Editing a nanobody against an IrrE N-terminal-like domain

The surface this nanobody covered was mostly helix, with some loop at its edges, and mixed hydrophobic side chains with charges of both signs. It belonged to an IrrE N-terminal-like domain-containing protein from Bacillota. All structures and outcomes here came from computer predictions, and none was measured.

Target sequence: MIKNIVVELVKKYKTNCPFALAKELNINITYEPLGQTMGYYTKDFRIKFIHINQHLIKKERIFTCAHELGHAVVHTNVNTPFLKRHTLFSVAKIEREANTFAVELLLPDSTLQEYQEASLYTLADIAGIPKKLAELKKF

Starting nanobody: QVQLVESGGGLVRTGGSLRLSCAASGSDSFALRIKWYRQAPGLQREWIATILPDGRTDYASSVEGRFTGSRENEETVYLYLNNLEPEDTAVYYCEVKDFFGQGSYWGQGTQVTVSS

Modelled complex:
């Protein structure tokens, strides 16, 4: 289900870059100091925002954007939790779905096919996906 | 946008060595995969090496053991050409692809000429 949503988005907009997709979907991205929070999604009236901690390293920034984009697409009108490093592996349905969205977006099947000799975990690390979350990838 | 510059080609005698470089800039992503190709006169372009973002490399059998790829940093890779033979004479190209689908970019190539 989540994978099908991602596949259709990538097909429609011809990119799996979360920042490019946010732009295509009219979702604003803001960078701000967020302490221990990596990011979060808000919708104020009809305006969608992805908030990203300005102090994240590049891999974390990419994953955080993909995760919050999952909220923007799948959980559009729901108050969603703040993403934090210590809750990154939450089993709560809403966070698991956002993590699944991020994994499927950042590591599409075509990438796995191109690099068949590399393990899923190797490719996930390159893509900025936390190792434990790589197992969310579905075939 | 990704901007790509290849350099380091030249004229060298059989058995000689060269270092080619491929520098990519202008991307907000550091997850760039770089492939090296070459094209000899009258032949089809041949893949010769892949350098992954984390520095792991893979080589075509025609150059394995003689050519070594390495990543200097997120934007720059080298290809060391050793024990060059006249058959290695070609224009050498790098192809850069953003791992997250920002497209594929080619350089204009750098000429390597190996004299006997």
């Amino acid at each position: 289900m989540i994978k099908n949503i991602v596949v259709e988005l990538v097909k429609k907009y011809k990119t799996n870059c979360p920042f490019a997709l946010a732009k295509e979907l009219n979702i604003n991205i803001t960078y701000e100091p967020l302490g221990q929070t990596m990011g979060y999604y808000t919708k104020d009236f009809r305006i969608k925002f992805i908030h990203i901690n300005q102090h994240l390293i590049k891999k974390e920034r990419i994953f955080t954007c993909a995760h919050e984009l999952g909220h923007a697409v799948v959980h559009t009108n729901v108050n969603t939790p703040f993403l934090k490093r210590h809750t990154l592996f939450s089993v709560a349905k809403i966070e698991r779905e956002a993590n699944t969205f991020a994994v499927e977006l950042l590591l599409p099947d075509s990438t796995l096919q191109e690099y068949q000799e590399a393990s899923l975990y190797t490719l996930a690390d390159i893509a900025g996906i936390p190792k434990k979350l790589a197992e969310l990838k579905k075939f | 946008q990704v901007q790509l510059v290849e350099s380091g080609g030249g004229l060298v005698r059989t058995g000689g060595s060269l270092r080619l470089s491929c520098a990519a800039s202008g991307s907000d992503s550091f997850a760039l995969r770089i492939k090296w190709y070459r094209q000899a006169p009258g032949l089809q372009r041949e893949w010769i090496a892949t350098i992954l973002p984390d520095g792991r490399t893979d080589y075509a059998s025609s150059v394995e053991g003689r050519f070594t790829g390495s990543r200097e940093n997120e934007e720059t890779v080298y290809l060391y050409l050793n024990n060059l033979e006249p058959e290695d004479t070609a224009v050498y190209y790098c192809e850069v692809k953003d791992f997250f689908g920002q497209g594929s970019y080619w350089g204009q190539g750098t000429q390597v000429t190996v004299s006997s």

Residues are numbered sequentially along each chain, without an antibody numbering scheme. Each mutant was compared with the baseline, the best design up to that point. The first baseline, the starting nanobody, could not be placed reliably on the target.

D28L/F100W was likely a setback. It put leucine in CDR1 and tryptophan in CDR3, but neither mutant nor baseline had a trustworthy binding geometry, so contacts could not explain the drop.

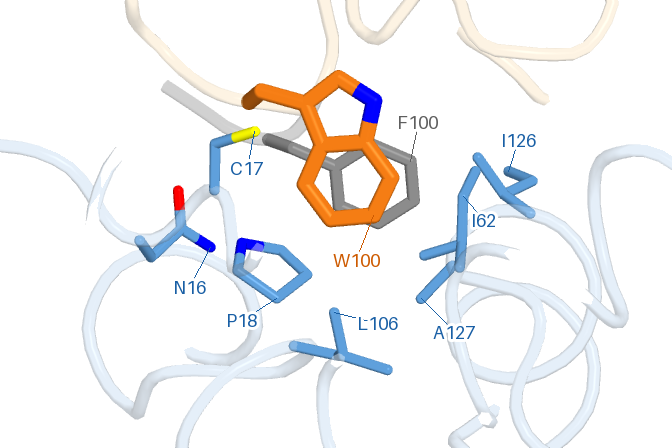
F100W, with the old side chain in gray, the new one in orange and target residues, including Asn16, Pro18 and Leu106, in blue. Throughout, dashed lines are the polar contacts of just the one model drawn; only those that persist from model to model count as bonds in the text.

For this binder, R33M was predicted to be binding-neutral. Methionine removed a positive charge from CDR1, and the nanobody's placement remained uncertain.

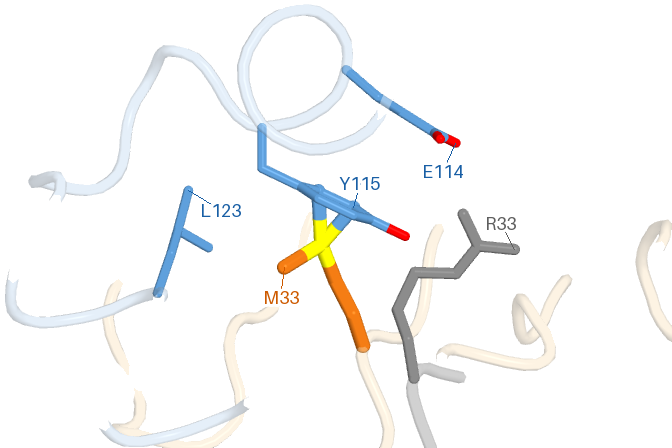
R33M with the target's Glu114, Tyr115 and Leu123.

Under F99I, predicted binding was far better, and a well-defined complex appeared. Ile99, in CDR3, packed against the target's Ile126 and Ala127 while its backbone hydrogen-bonded to the target's Asn16. A compact, branched side chain may have suited this hydrophobic patch better than a broad ring. This mutant became the baseline.

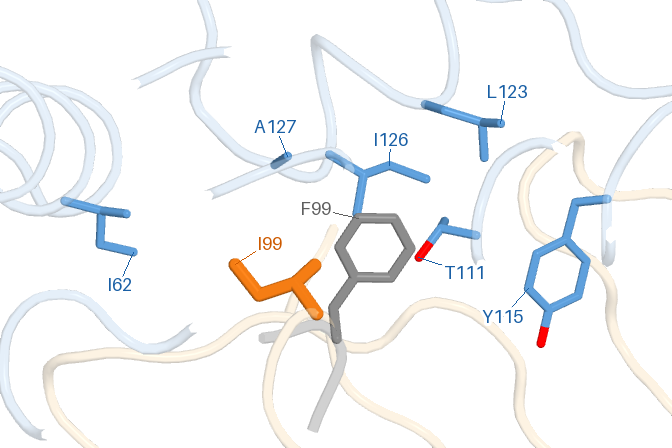
F99I with the target's Ile62, Leu123, Ile126 and Ala127.

F100L was likely a major setback. The neighboring CDR3 residue, Phe100, had rested on the target's Asn16, Cys17, Pro18 and Leu106, and with leucine there the nanobody no longer docked convincingly. Aromatic rings stack well on proline, and this baseline may have depended on that support.

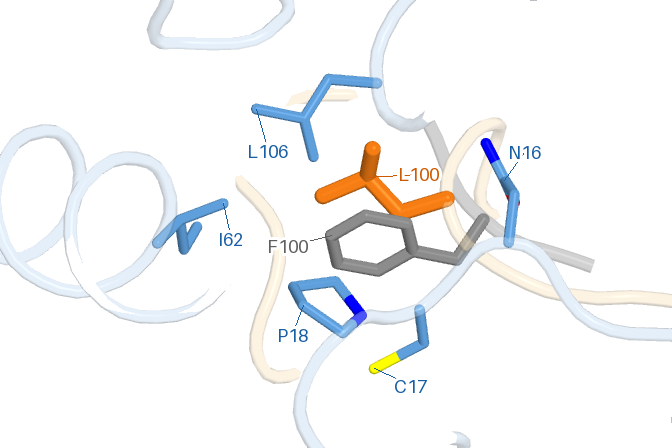
F100L with the target's Asn16, Cys17, Pro18 and Leu106.

D28E/D54F was predicted to hinder binding. In CDR1, Glu28 kept the aspartate's packing on the target's Phe19 and its salt bridge to Arg61. In CDR2, Asp54 had only grazed the target, whereas Phe54 lay against the target's Tyr115, Glu117 and Ala118. The binder's Pro53 also reached the target's Ile126. The added contact left the decline unexplained.

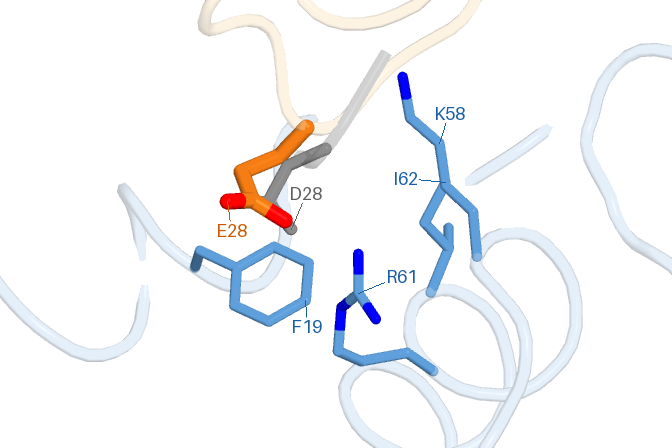
D28E with the target's Phe19, Lys58 and Arg61.

Under D28Q/Q102I, modelled binding was essentially unaffected. Neutral Gln28 stayed on the target's Phe19 but lost the salt bridge to Arg61. In CDR3, Gln102 had brushed the target's Lys14, while Ile102 packed on Thr15. Either the salt bridge mattered little or the new packing made up for it.

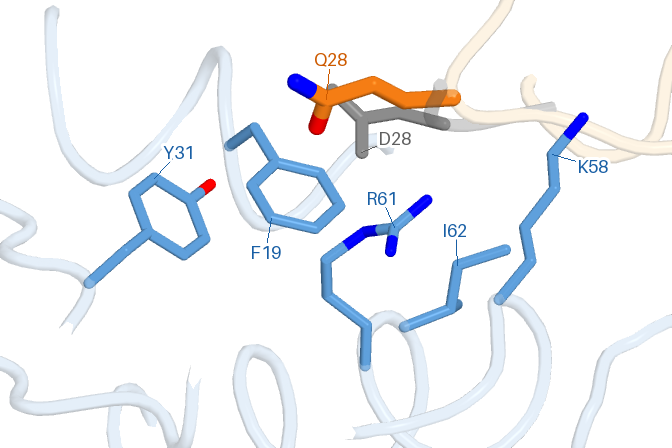
D28Q with the target's Phe19, Lys58 and Arg61.

R33T was likely a large step backward. The binder's Arg33 had leaned on the target's Tyr115, and with threonine no reliable complex formed. Threonine branches next to the backbone and may have disturbed CDR1, though no contacts were available to confirm that.

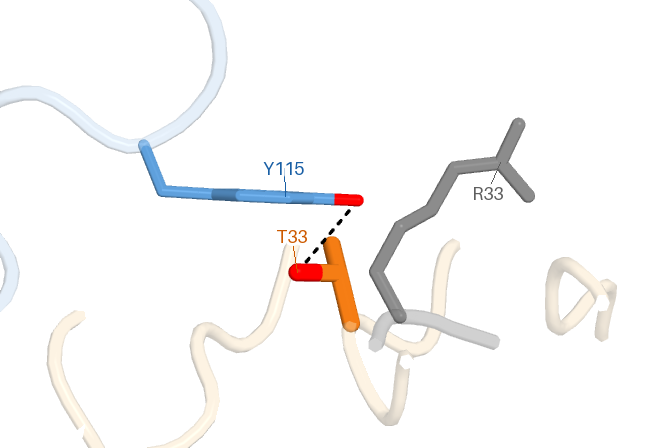
R33T with the target's Tyr115.

For this binder, D98F/F100W was expected to hinder binding. Position 98 in CDR3 made no lasting contact with either side chain. Trp100 reached the target's Ile62 and Ala127 but left Pro18, and the binder's Lys97 stopped packing on the target's Glu114. The larger ring may have shifted the loop, but Phe98 could also have been responsible.

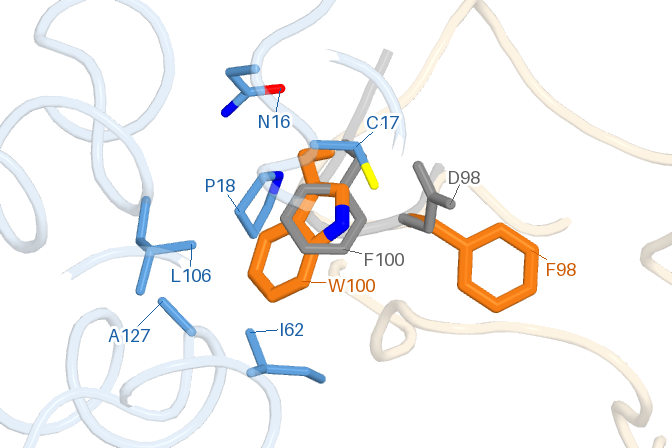
F100W and D98F with the target's Asn16, Pro18, Ile62, Leu106 and Ala127.

Under A31I, computed binding was far better. This CDR1 position only skimmed the target's Ile126 before and after, so its own contacts did not explain the gain. In the binder's framework, however, Glu74 now packed on the target's Ile126, and Glu75 on Lys58. The bulkier side chain perhaps steadied CDR1 and adjusted how the nanobody sat. A31I joined F99I in the baseline.

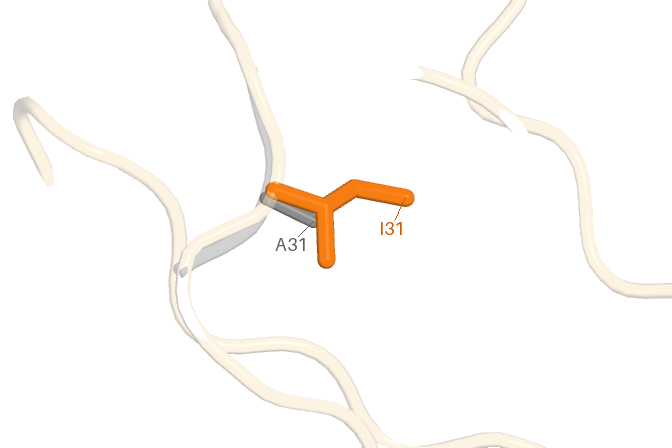
A31I, with no target residue close enough to be drawn.

K97M/I99Q was likely a severe setback. In CDR3, Met97 lost the lysine's salt bridge to the target's Glu114. Gln99 still touched the target's Ala127 and hydrogen-bonded to its backbone, but gave up Ile126 and the bond to Asn16. The binder's Glu74 and Glu75 also stopped packing on the target's Lys59 and Lys58. Breaking a charge pair and putting a polar group on a hydrophobic patch were both plausible causes.

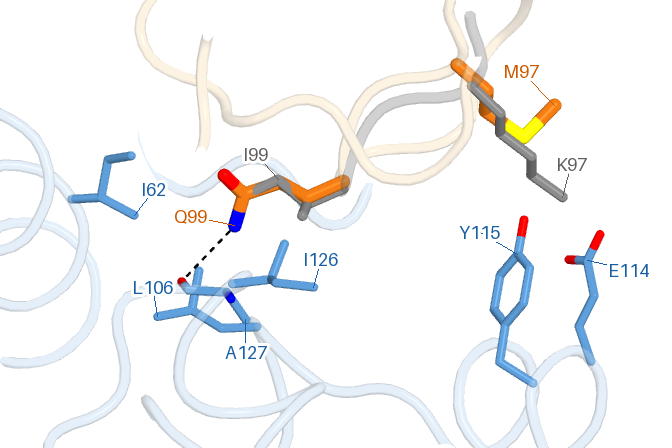
I99Q and K97M with the target's Glu114, Ile126 and Ala127.

I34V/Q102G was predicted to help binding. Position 34 in CDR1 had no stable target contact as isoleucine or valine. Gly102 dropped the glutamine's hydrogen bond to the backbone of the target's Lys14, and the binder's Glu75 lost its packing on the target's Lys58. These losses could not account for a gain, which may have come from loop shape. Both edits entered the baseline.

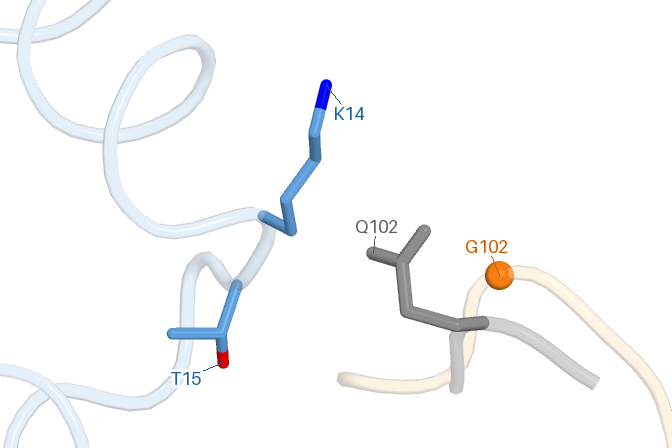
Q102G with the target's Lys14 and Thr15.

Under F100L, tried on this newer baseline, predicted binding was about the same. Leu100 kept the target's Cys17 and Leu106 and added Ile62, while leaving Asn16 and Pro18. The binder's Gly101 gained a backbone hydrogen bond to the target's Asn16, though its Asp28 lost the Arg61 salt bridge and its Lys97 the packing on Glu114. The intervening edits had apparently made the ring less necessary. The baseline kept Phe100.

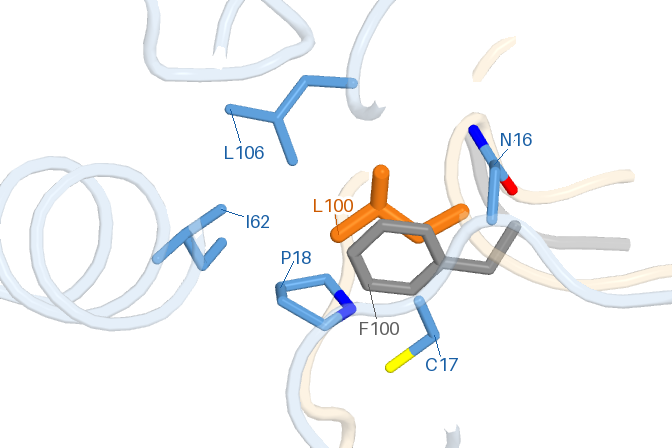
F100L with the target's Cys17, Pro18, Ile62 and Leu106.

S27R/D54Y was likely a big setback. In CDR1, Ser27 had made a backbone hydrogen bond to the target's Lys58. Arg27 only grazed Lys58 and Arg61, whose like charges may have repelled it, and the binder's Gly26 took over the bond. Tyr54 packed on the target's Ala118 just as aspartate had. The binder's Phe30 and Lys97 also lost packing on the target's Ile126 and Glu114, respectively.

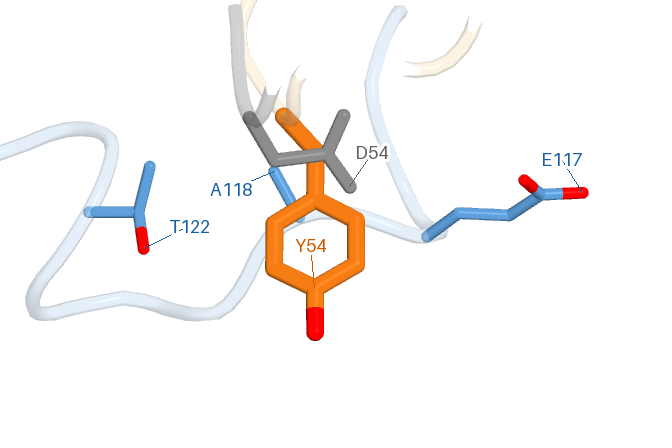
D54Y with the target's Glu117, Ala118 and Thr122.

For this binder, F30L was expected to hinder binding. Phe30, in CDR1, had packed against the target's Lys58, Lys59, Ile62 and Ile126. Leucine traded Ile126 for Ala127, nearby backbone hydrogen bonds rearranged, and the binder's Asp28 lost its salt bridge to the target's Arg61. The smaller side chain probably filled this site less well.

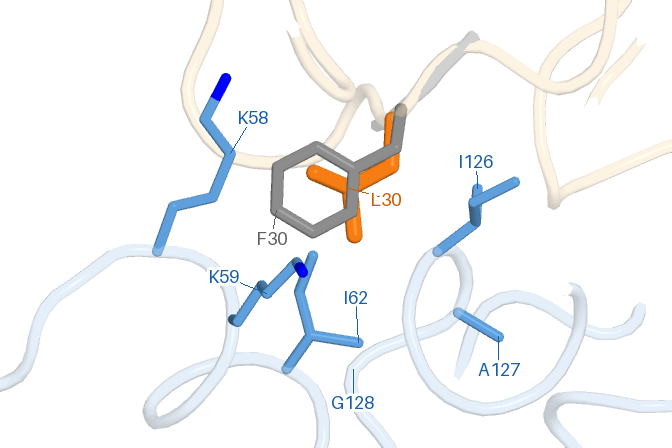
F30L with the target's Lys58, Lys59, Ile62, Ile126 and Ala127.

Under R33G, modelled binding was largely unaffected. Gly33 hardly reached the target's Tyr115, on which arginine had packed, and the binder's Phe100 picked up the target's Ile62. The arginine's contact thus seemed dispensable here, hinting that threonine's earlier penalty reflected its shape or the older baseline. Arg33 stayed.

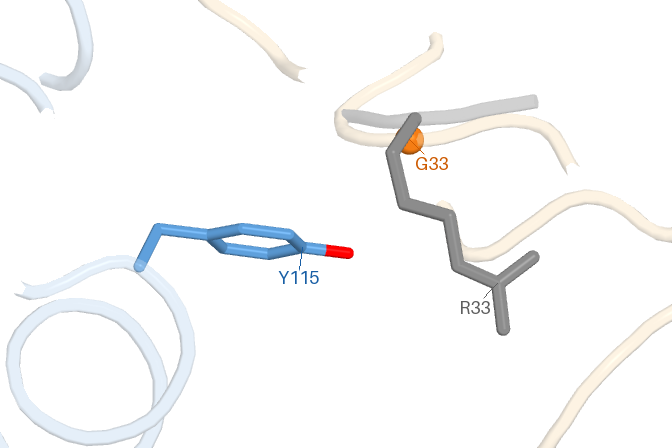
R33G with the target's Tyr115.

P53T was likely a heavy loss. Pro53, in CDR2, had sat against the target's Tyr115 and Leu123, and threonine left the nanobody without a dependable position. Proline offers both a nonpolar surface and a rigid backbone, and either may have mattered.

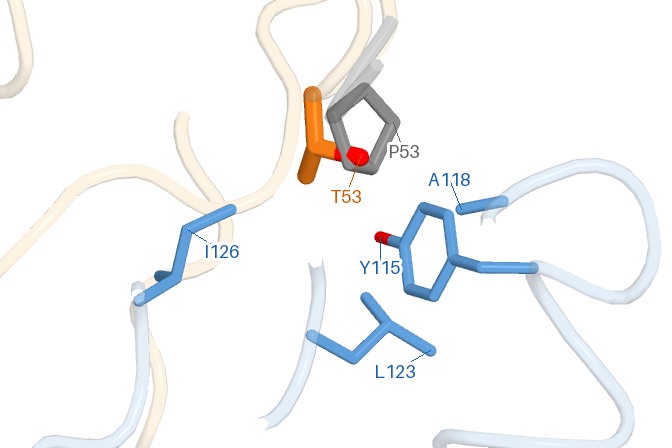
P53T with the target's Tyr115, Ala118 and Leu123.

S29Y/F30Y was predicted to hinder binding greatly. In CDR1, Tyr29 lost the serine's backbone hydrogen bond to the target's Lys58. Tyr30 kept the phenylalanine's partners, added the target's Ala127 and hydrogen-bonded to the backbone of Lys59. Nearby backbone bonds shifted, however, and the binder lost Asp28's salt bridge to the target's Arg61 and Lys97's packing on Glu114. The extra bulk may have displaced the loop, though neither tyrosine could be blamed alone.

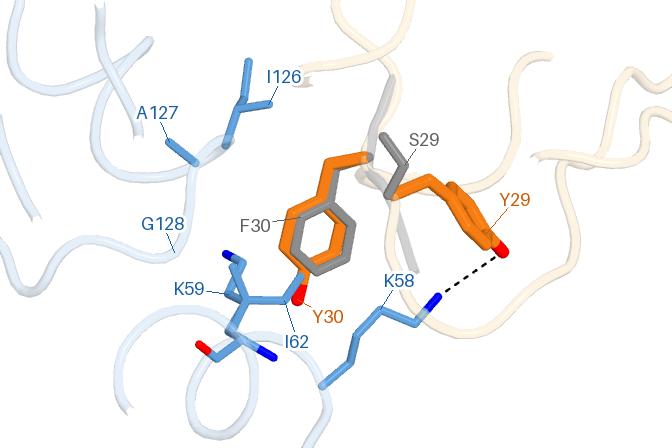
F30Y and S29Y with the target's Lys58, Lys59, Ile62 and Ile126.

The best design overall carried A31I/I34V/F99I/Q102G. It was predicted to bind far better than the starting nanobody, with a confidently modelled interface.

Final nanobody: QVQLVESGGGLVRTGGSLRLSCAASGSDSFILRVKWYRQAPGLQREWIATILPDGRTDYASSVEGRFTGSRENEETVYLYLNNLEPEDTAVYYCEVKDIFGGGSYWGQGTQVTVSS

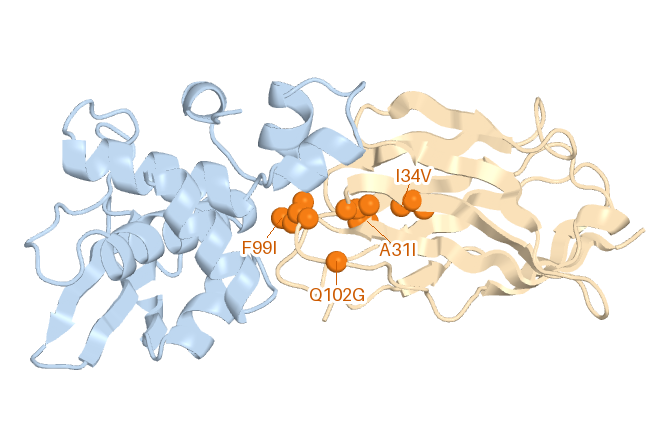
The final complex, with the target in pale blue, the binder in pale orange and the side chains that differ from the start as orange spheres.

The predictions favored well-fitted hydrophobic side chains at the heart of this interface: the binder's Ile99 on the target's Ile126 and Ala127, its Phe30 against Ile62 and Ile126, and its Pro53 on Tyr115 and Leu123. Phenylalanine was the safest choice at binder position 100, by the target's Pro18 and Leu106, with leucine tolerated only on the later baseline. They also favored Ile31, and Val34 together with Gly102, despite little direct contact.

Around that core, the favored design paired opposite charges, though none was tested alone: the binder's Asp28, Glu74 and Glu75 with the target's Arg61, Lys59 and Lys58, and its Arg56 and Lys97 with the target's Glu117 and Glu114. Small serines at binder positions 27 and 29 held the target's Lys58 through their backbones.

The predictions argued against threonine at binder positions 33 and 53 and leucine at 30. With less certainty, because these edits came in pairs, they also disfavored bulky residues at 27 and 29, aromatics at 54, tryptophan at 100, and losing the charge at 97 or the hydrophobic side chain at 99.